Student: How does a nanobody grip a helical surface where greasy side chains lie among long, positively charged ones? That is the problem posed by this site on an anti-sigma factor antagonist from Solirubrobacter.

The target sequence is: MAAIERFSTASRRIGETTHIEVHGELDCSTVPWLEGRMDAVLHDGHGPVVLDLSDLRFMDVSGLRLAVRLKARAQLHGVDLSLMEGPAPVERVFELTGMRPYVPRTARR

The starting nanobody is: QVQLVESGGGLVQAGGSLRLSCAASGSSPEYLESGWYRQAPGKQRELVAAILFGLPPDYADSVKGRFTLSRDNAKNTVYLQMNSLKPEDTAVYYCNVFAGNNYWGQGTQVTVSS

Tutor: It has to cover the nonpolar parts without stranding the charges. Every structure and every effect on binding here is computed, not measured. Numbering runs sequentially along each chain, with no antibody scheme. Each step makes substitutions in the baseline, the best binder so far. The starting design has no reliable predicted pose.

Student: I'm curious whether L52G, in CDR2, leaves the target bound more firmly.

Tutor: Yes, more firmly in the prediction, so it becomes the baseline. The glycine makes no lasting contact itself. Removing bulk or freeing the backbone may let the loop settle.

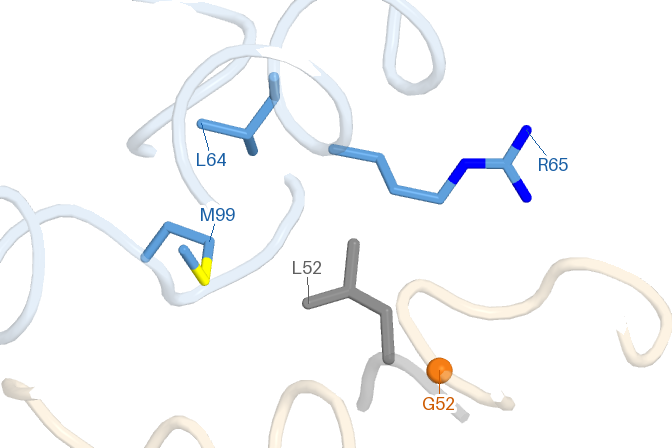
L52G near target L64, R65 and M99, with the old side chain gray, the new one orange and target residues blue. Each close-up shows one of several predicted models, with close polar atoms joined by dashes; the discussion ignores those that don't recur across predictions.

Student: Does E33L+N102Y compromise recognition of the target?

Tutor: Yes, predicted recognition suffers badly, and no dependable pose remains. Binder E33, in CDR1, forms a salt bridge with target R69, which leucine cannot do. Binder N102, in CDR3, rests on target A72, where tyrosine may be too large. Either could be responsible.

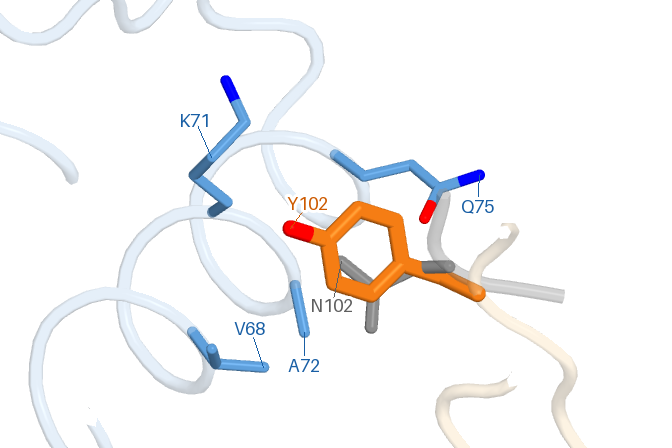
N102Y beside target V68, K71, A72 and Q75.

Student: How does E33H+F53S+F98A+N102L change affinity?

Tutor: It probably lowers it sharply; the model cannot place this binder. In the baseline, binder F53 covers target L64, R65, V68 and M99, and binder F98 meets target V68 and Y102. Shrinking both rings plausibly removes much hydrophobic burial, though the salt-bridging glutamate goes too.

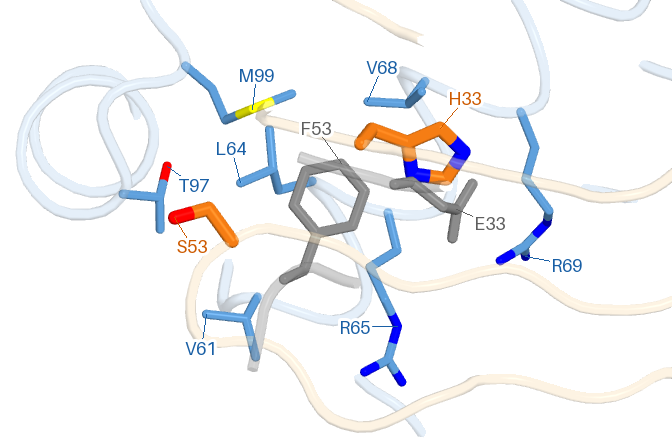
F53S and E33H near target L64, R65, V68, R69 and M99.

Student: How would F53Y+D58Q+A99P+G100E change the interaction?

Tutor: It is predicted to weaken it greatly, leaving no trustworthy pose. Binder D58 gives up the charge that pairs with target R69, and F53 acquires a hydroxyl in greasy surroundings. Binder A99 and G100 only graze target Y102, but replacing them could reshape CDR3.

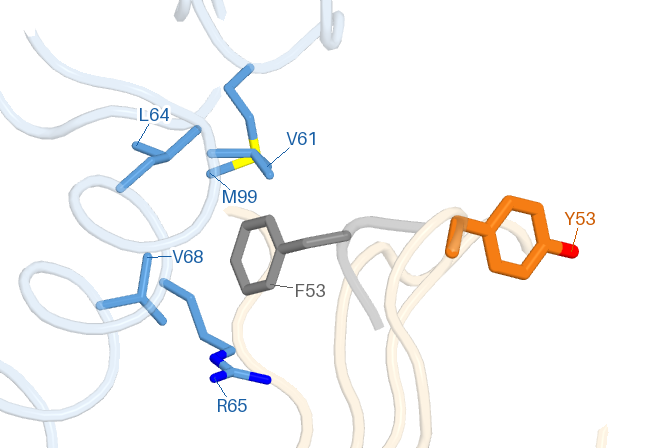
F53Y laid onto the baseline's pose, with target V61, L64, R65, V68 and M99.

Student: Is L55T an improvement or a regression?

Tutor: A predicted regression, with an uncertain pose. Binder L55, in CDR2, lies against target V61 and R65. Threonine is shorter and more polar, so it presumably covers the valine and the arginine's hydrocarbon stem poorly.

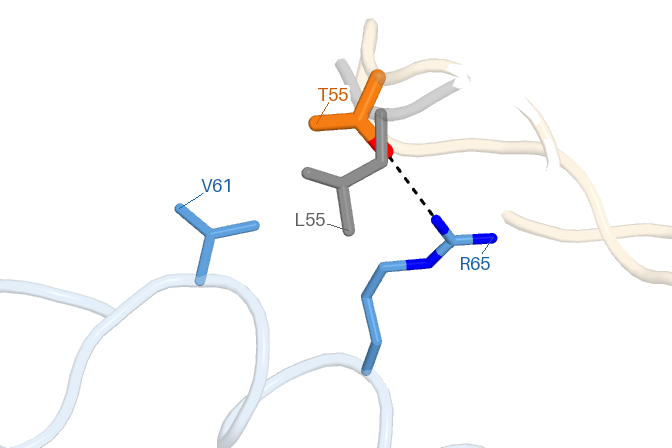
L55T beside target V61 and R65.

Student: Would you keep P56G+D58E+N102V or drop it?

Tutor: Keep it as the new baseline; predicted binding improves. The longer binder E58 bridges to target R65 as well as R69. Binder V102 adds packing on target K71 to that on A72, plus a backbone hydrogen bond to Q75. Binder position 56 still just brushes target R65, while F98 leaves target Y102. The credit can't be divided.

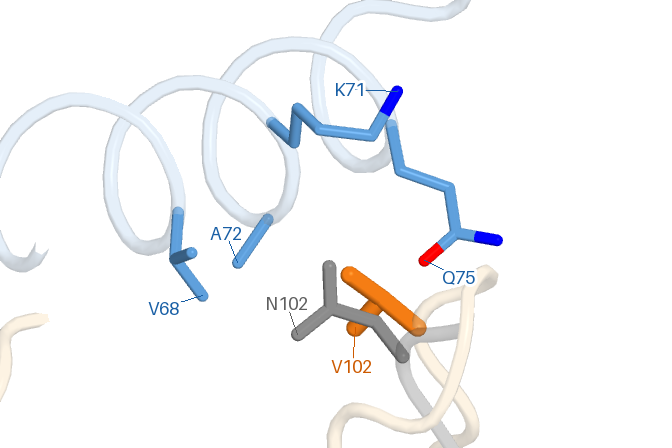
N102V beside target V68, K71, A72 and Q75.

Student: Does A50E+L55V+F98M+G100I leave the target bound more firmly?

Tutor: No, far less firmly in the model, with no reliable pose. It shortens binder L55 again and removes the F98 ring from target V68, K71 and M99. Binder A50 and G100, which only skim the target, both grow and might crowd the interface.

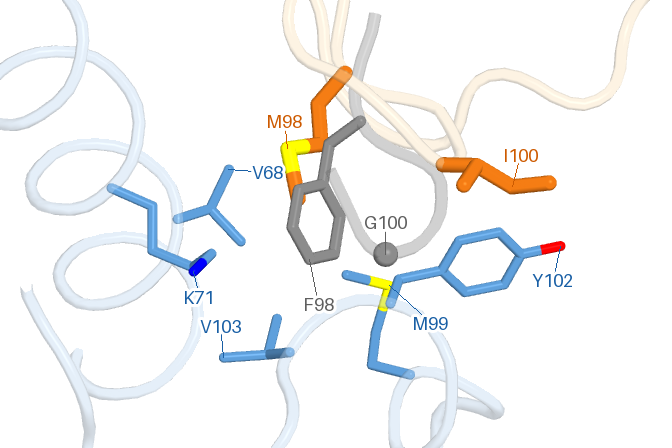
F98M and G100I near target V68, K71, M99, Y102 and V103.

Student: Does Y31I+L32V+F98Q compromise recognition?

Tutor: Yes, predicted recognition declines. Binder residue 32 shifts from target G98, M99 and Y102 to T97, and binder Q98 retains only target V68. Binder L47 and L55 lose their packing too, suggesting that the whole nanobody shifts. Its position 31 makes no stable contact either way.

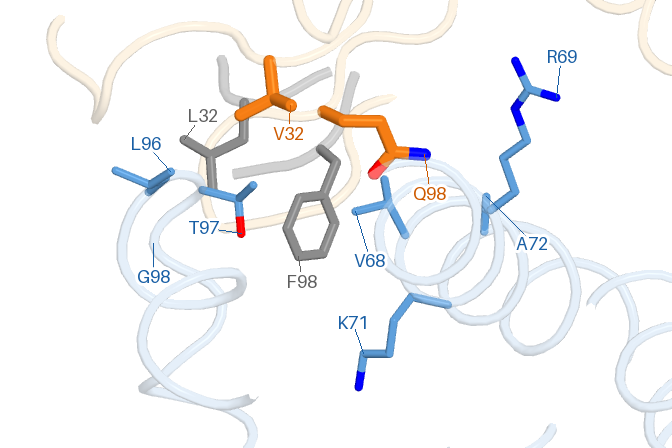
F98Q and L32V near target V68, K71, T97 and G98.

Student: What does L32V+E33Y+A99G+G100R do to affinity?

Tutor: It probably raises it, and this becomes the baseline. Binder Y33 trades the salt bridge with target R69 for packing on V68. Binder V32 now stays on target M99 and Y102, and binder R100 and E30 also engage that tyrosine, which G99 barely reaches. These gains apparently outweigh losses that include binder E58's bridge to target R65.

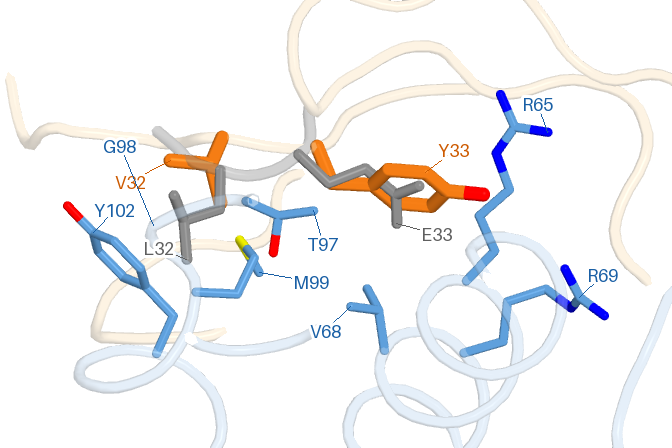
L32V and E33Y near target V68, R69, M99 and Y102.

Student: How would Y31I+F98Q change the interaction now?

Tutor: The model expects it to strengthen, so both carry forward. Binder Q98 replaces the ring's broad packing with a hydrogen bond to target V68's backbone, and binder G99 gains a backbone hydrogen bond to target K71. Binder I31 still has no steady partner. This same pair was part of a losing variant earlier, so its surroundings evidently matter.

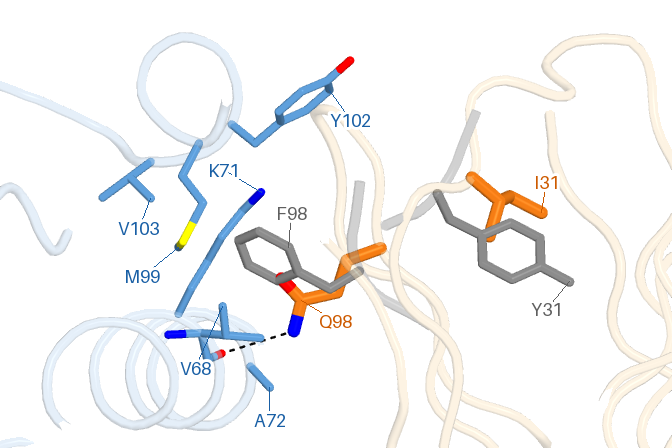
F98Q and Y31I, with target V68, K71, A72, M99 and Y102.

Student: Is Y33E an improvement or a regression?

Tutor: A large predicted regression. The glutamate forms salt bridges with target R65 and R69, but the tyrosine's packing on target V68 disappears. The binder's framework also loses its hydrogen bonds to target R73 and L47's contact with target R69. Added charge pairs seem a poor exchange for the ring and the seating it supports.

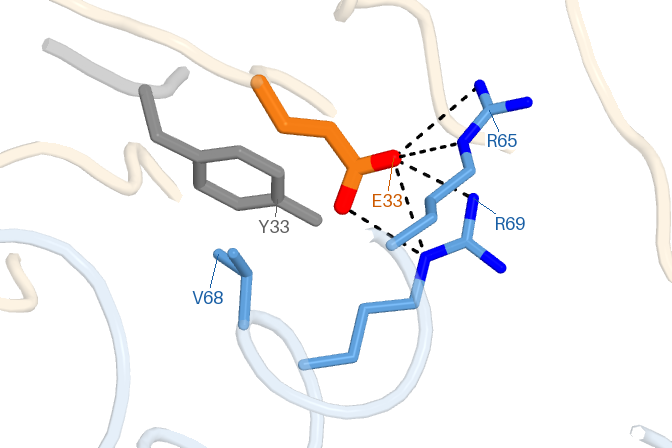
Y33E beside target R65, V68 and R69.

Student: Would you keep Y33I+G99L?

Tutor: Drop it; predicted binding suffers heavily and the pose becomes unreliable. Isoleucine may not cover target V68 as tyrosine does, and leucine may crowd the spot where binder G99's backbone meets target K71.

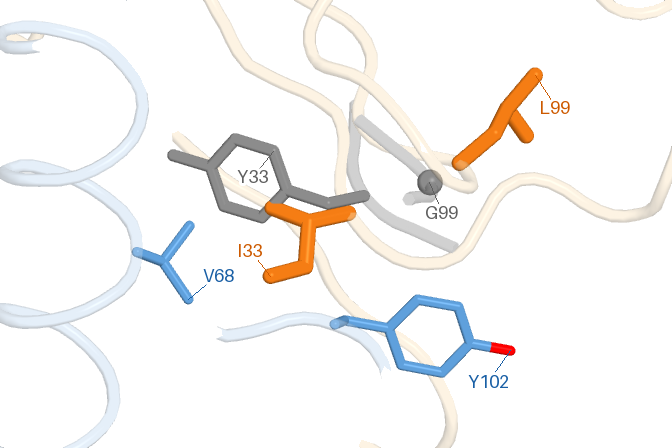
Y33I and G99L laid onto the baseline's pose, with target V68 and Y102.

Student: Does N96F make for a firmer hold?

Tutor: No, a much looser one is predicted. Binder N96, in CDR3, only grazes target A72, and phenylalanine finds no stable partner. Backbone hydrogen bonds from binder G56 to target R65 and from binder G99 to target K71 vanish, so the ring probably disturbs the loops' placement.

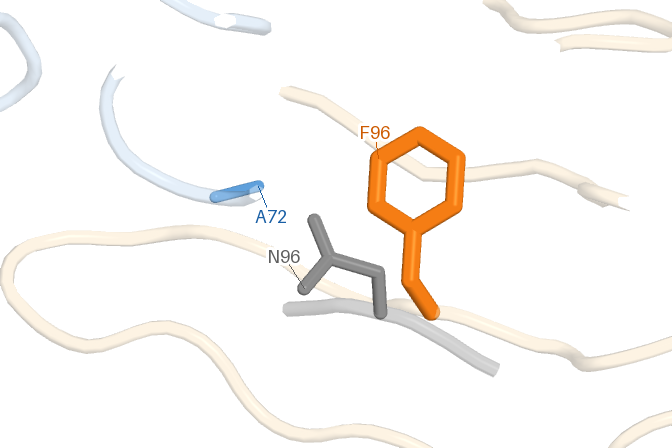
N96F near target A72.

Student: Does F53L+Q98M+R100Y compromise recognition?

Tutor: No, predicted recognition is about the same, and the baseline stands. Binder L53 makes only faint contact, while M98 swaps the hydrogen bond for packing on target V68 and K71. Binder Y100 loses the bond to target P101 but preserves the backbone bond to K71 and packing on Y102. Gains and losses may cancel.

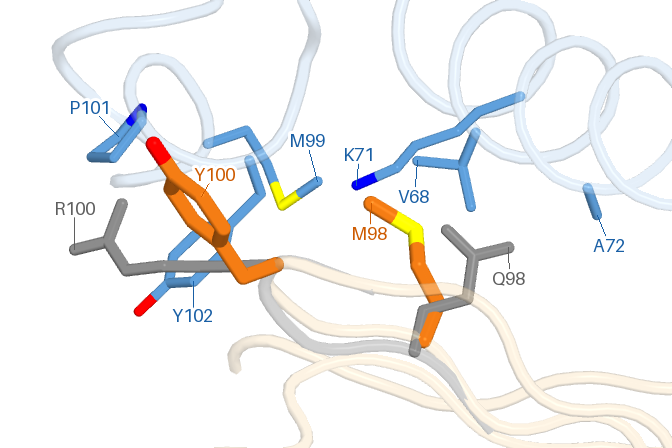
R100Y and Q98M near target V68, K71, P101 and Y102.

Student: How does V32I+E58Y+R100N change affinity?

Tutor: It probably lowers it greatly, and no convincing pose emerges. Tyrosine cannot replace binder E58's salt bridge to target R69. Binder positions 32 and 100 both lean on target Y102, and asparagine offers that ring little nonpolar surface. The lost charge is one suspect.

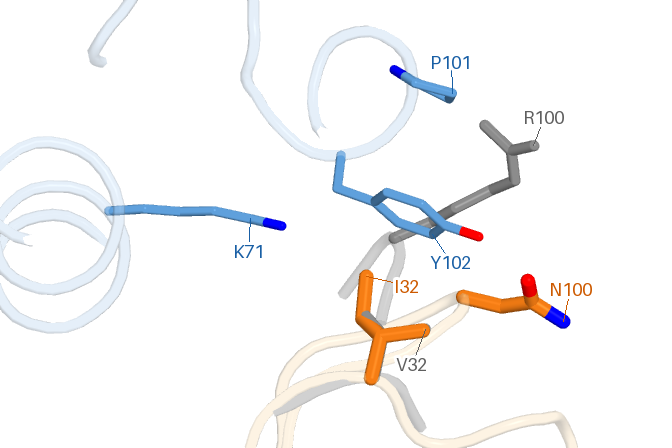
R100N and V32I laid onto the baseline's pose, with target K71, P101 and Y102.

Student: How would E58N+V102L change the interaction?

Tutor: The model has it weakening severely, again without a settled pose. Binder position 58 loses its charge once more, and leucine may fit poorly where binder V102 nestles against target K71, A72 and Q75. Neither effect is isolated.

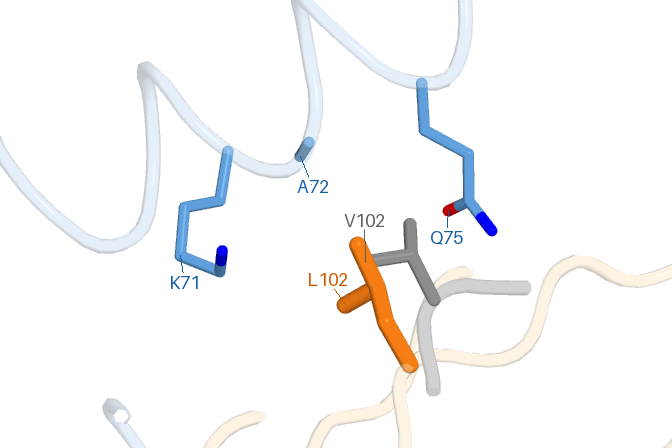
V102L beside target K71, A72 and Q75.

Student: Is V32I+G56P an improvement or a regression?

Tutor: Neither; it is predicted to perform on par, so the baseline stays. Binder I32 still touches target Y102, and P56 keeps the backbone hydrogen bond to target R65. That makes V32I an unlikely cause of the earlier collapse with E58Y+R100N.

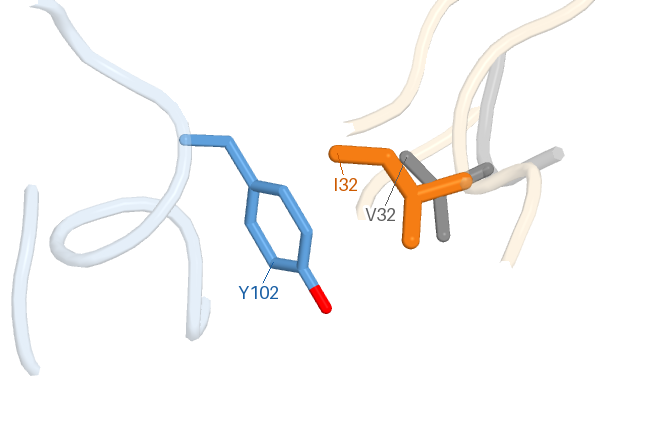
V32I beside target Y102.

Student: Would you keep P29E+G52L?

Tutor: Keep it as the baseline; modelled binding improves. Binder L52 packs on target L64, V68 and M99, while F53 withdraws from target V68, M99 and Y102. Binder position 29 has no lasting contact before or after, so leucine is the likelier contributor. Removing that leucine helped at first; the altered loops may now accommodate it.

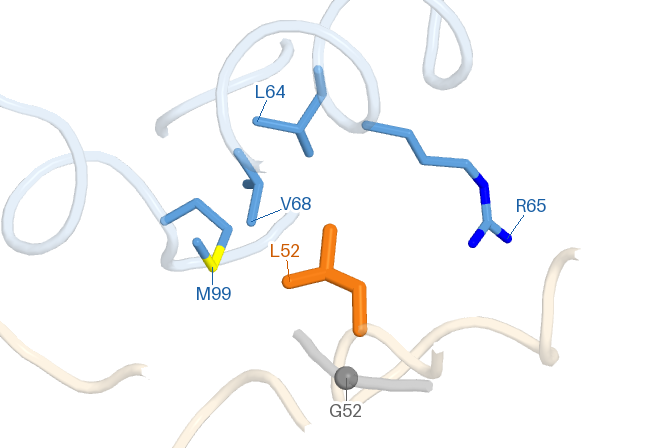
G52L beside target L64, R65, V68 and M99.

Student: Does G99A+R100I leave the target bound more firmly?

Tutor: No, about as firmly in the prediction, and the baseline is unchanged. Both binder residues retain their backbone hydrogen bonds to target K71, and I100 packs on target Y102. Arginine's charge and its bond to target P101 appear dispensable.

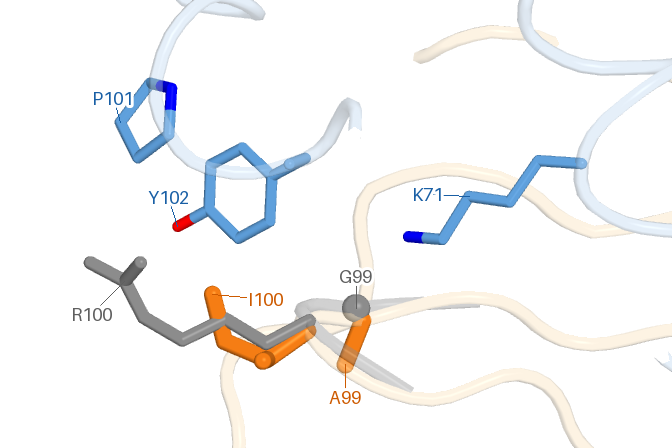
R100I and G99A near target K71, P101 and Y102.

Student: Which design comes out best overall?

Tutor: The one produced by P29E+G52L, with a confidently modelled interface and far better predicted binding than the start. It carries P29E+Y31I+L32V+E33Y+P56G+D58E+F98Q+A99G+G100R+N102V, with L52 restored.

Its sequence is: QVQLVESGGGLVQAGGSLRLSCAASGSSEEIVYSGWYRQAPGKQRELVAAILFGLGPEYADSVKGRFTLSRDNAKNTVYLQMNSLKPEDTAVYYCNVQGRNVYWGQGTQVTVSS

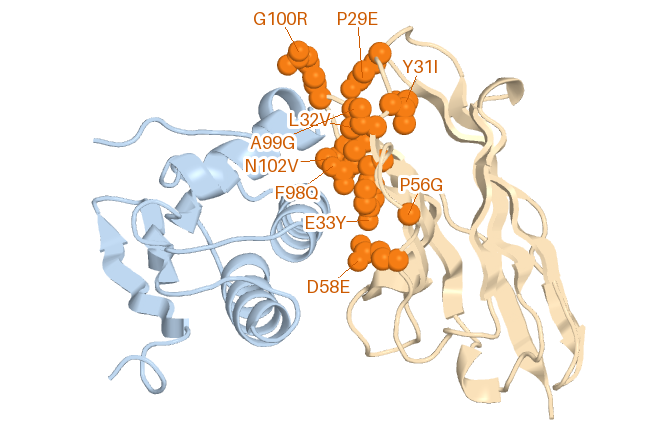
The final complex, with the target pale blue, the binder pale orange and side chains that differ from the start as orange spheres.

Student: So what does this target want from a binder?

Tutor: The predictions favor nonpolar cover for target V61, L64, V68 and M99, supplied by binder Y33, L52 and L55. They favor an acid at binder position 58, facing target R69; every variant without one fares badly, though always alongside other substitutions. Target Y102 takes packing from valine or isoleucine at binder 32 and from arginine, tyrosine or isoleucine at 100, plus a hydrogen bond from binder E30.

In CDR3, the model prefers a small residue at 99, whose backbone bonds to target K71, accepts glutamine or methionine at 98, and favors a compact valine at 102. The binder's framework completes the grip, with L47 on target R69, R45 on R73 and L76, and W104 on A72, Q75 and L76.

The predictions argue against threonine at binder 55, a bulky ring at 96, and exchanging Y33 for an acid just to gain salt bridges. They also favor judging each substitution in context, since the same one can accompany a loss on one baseline and a gain on another.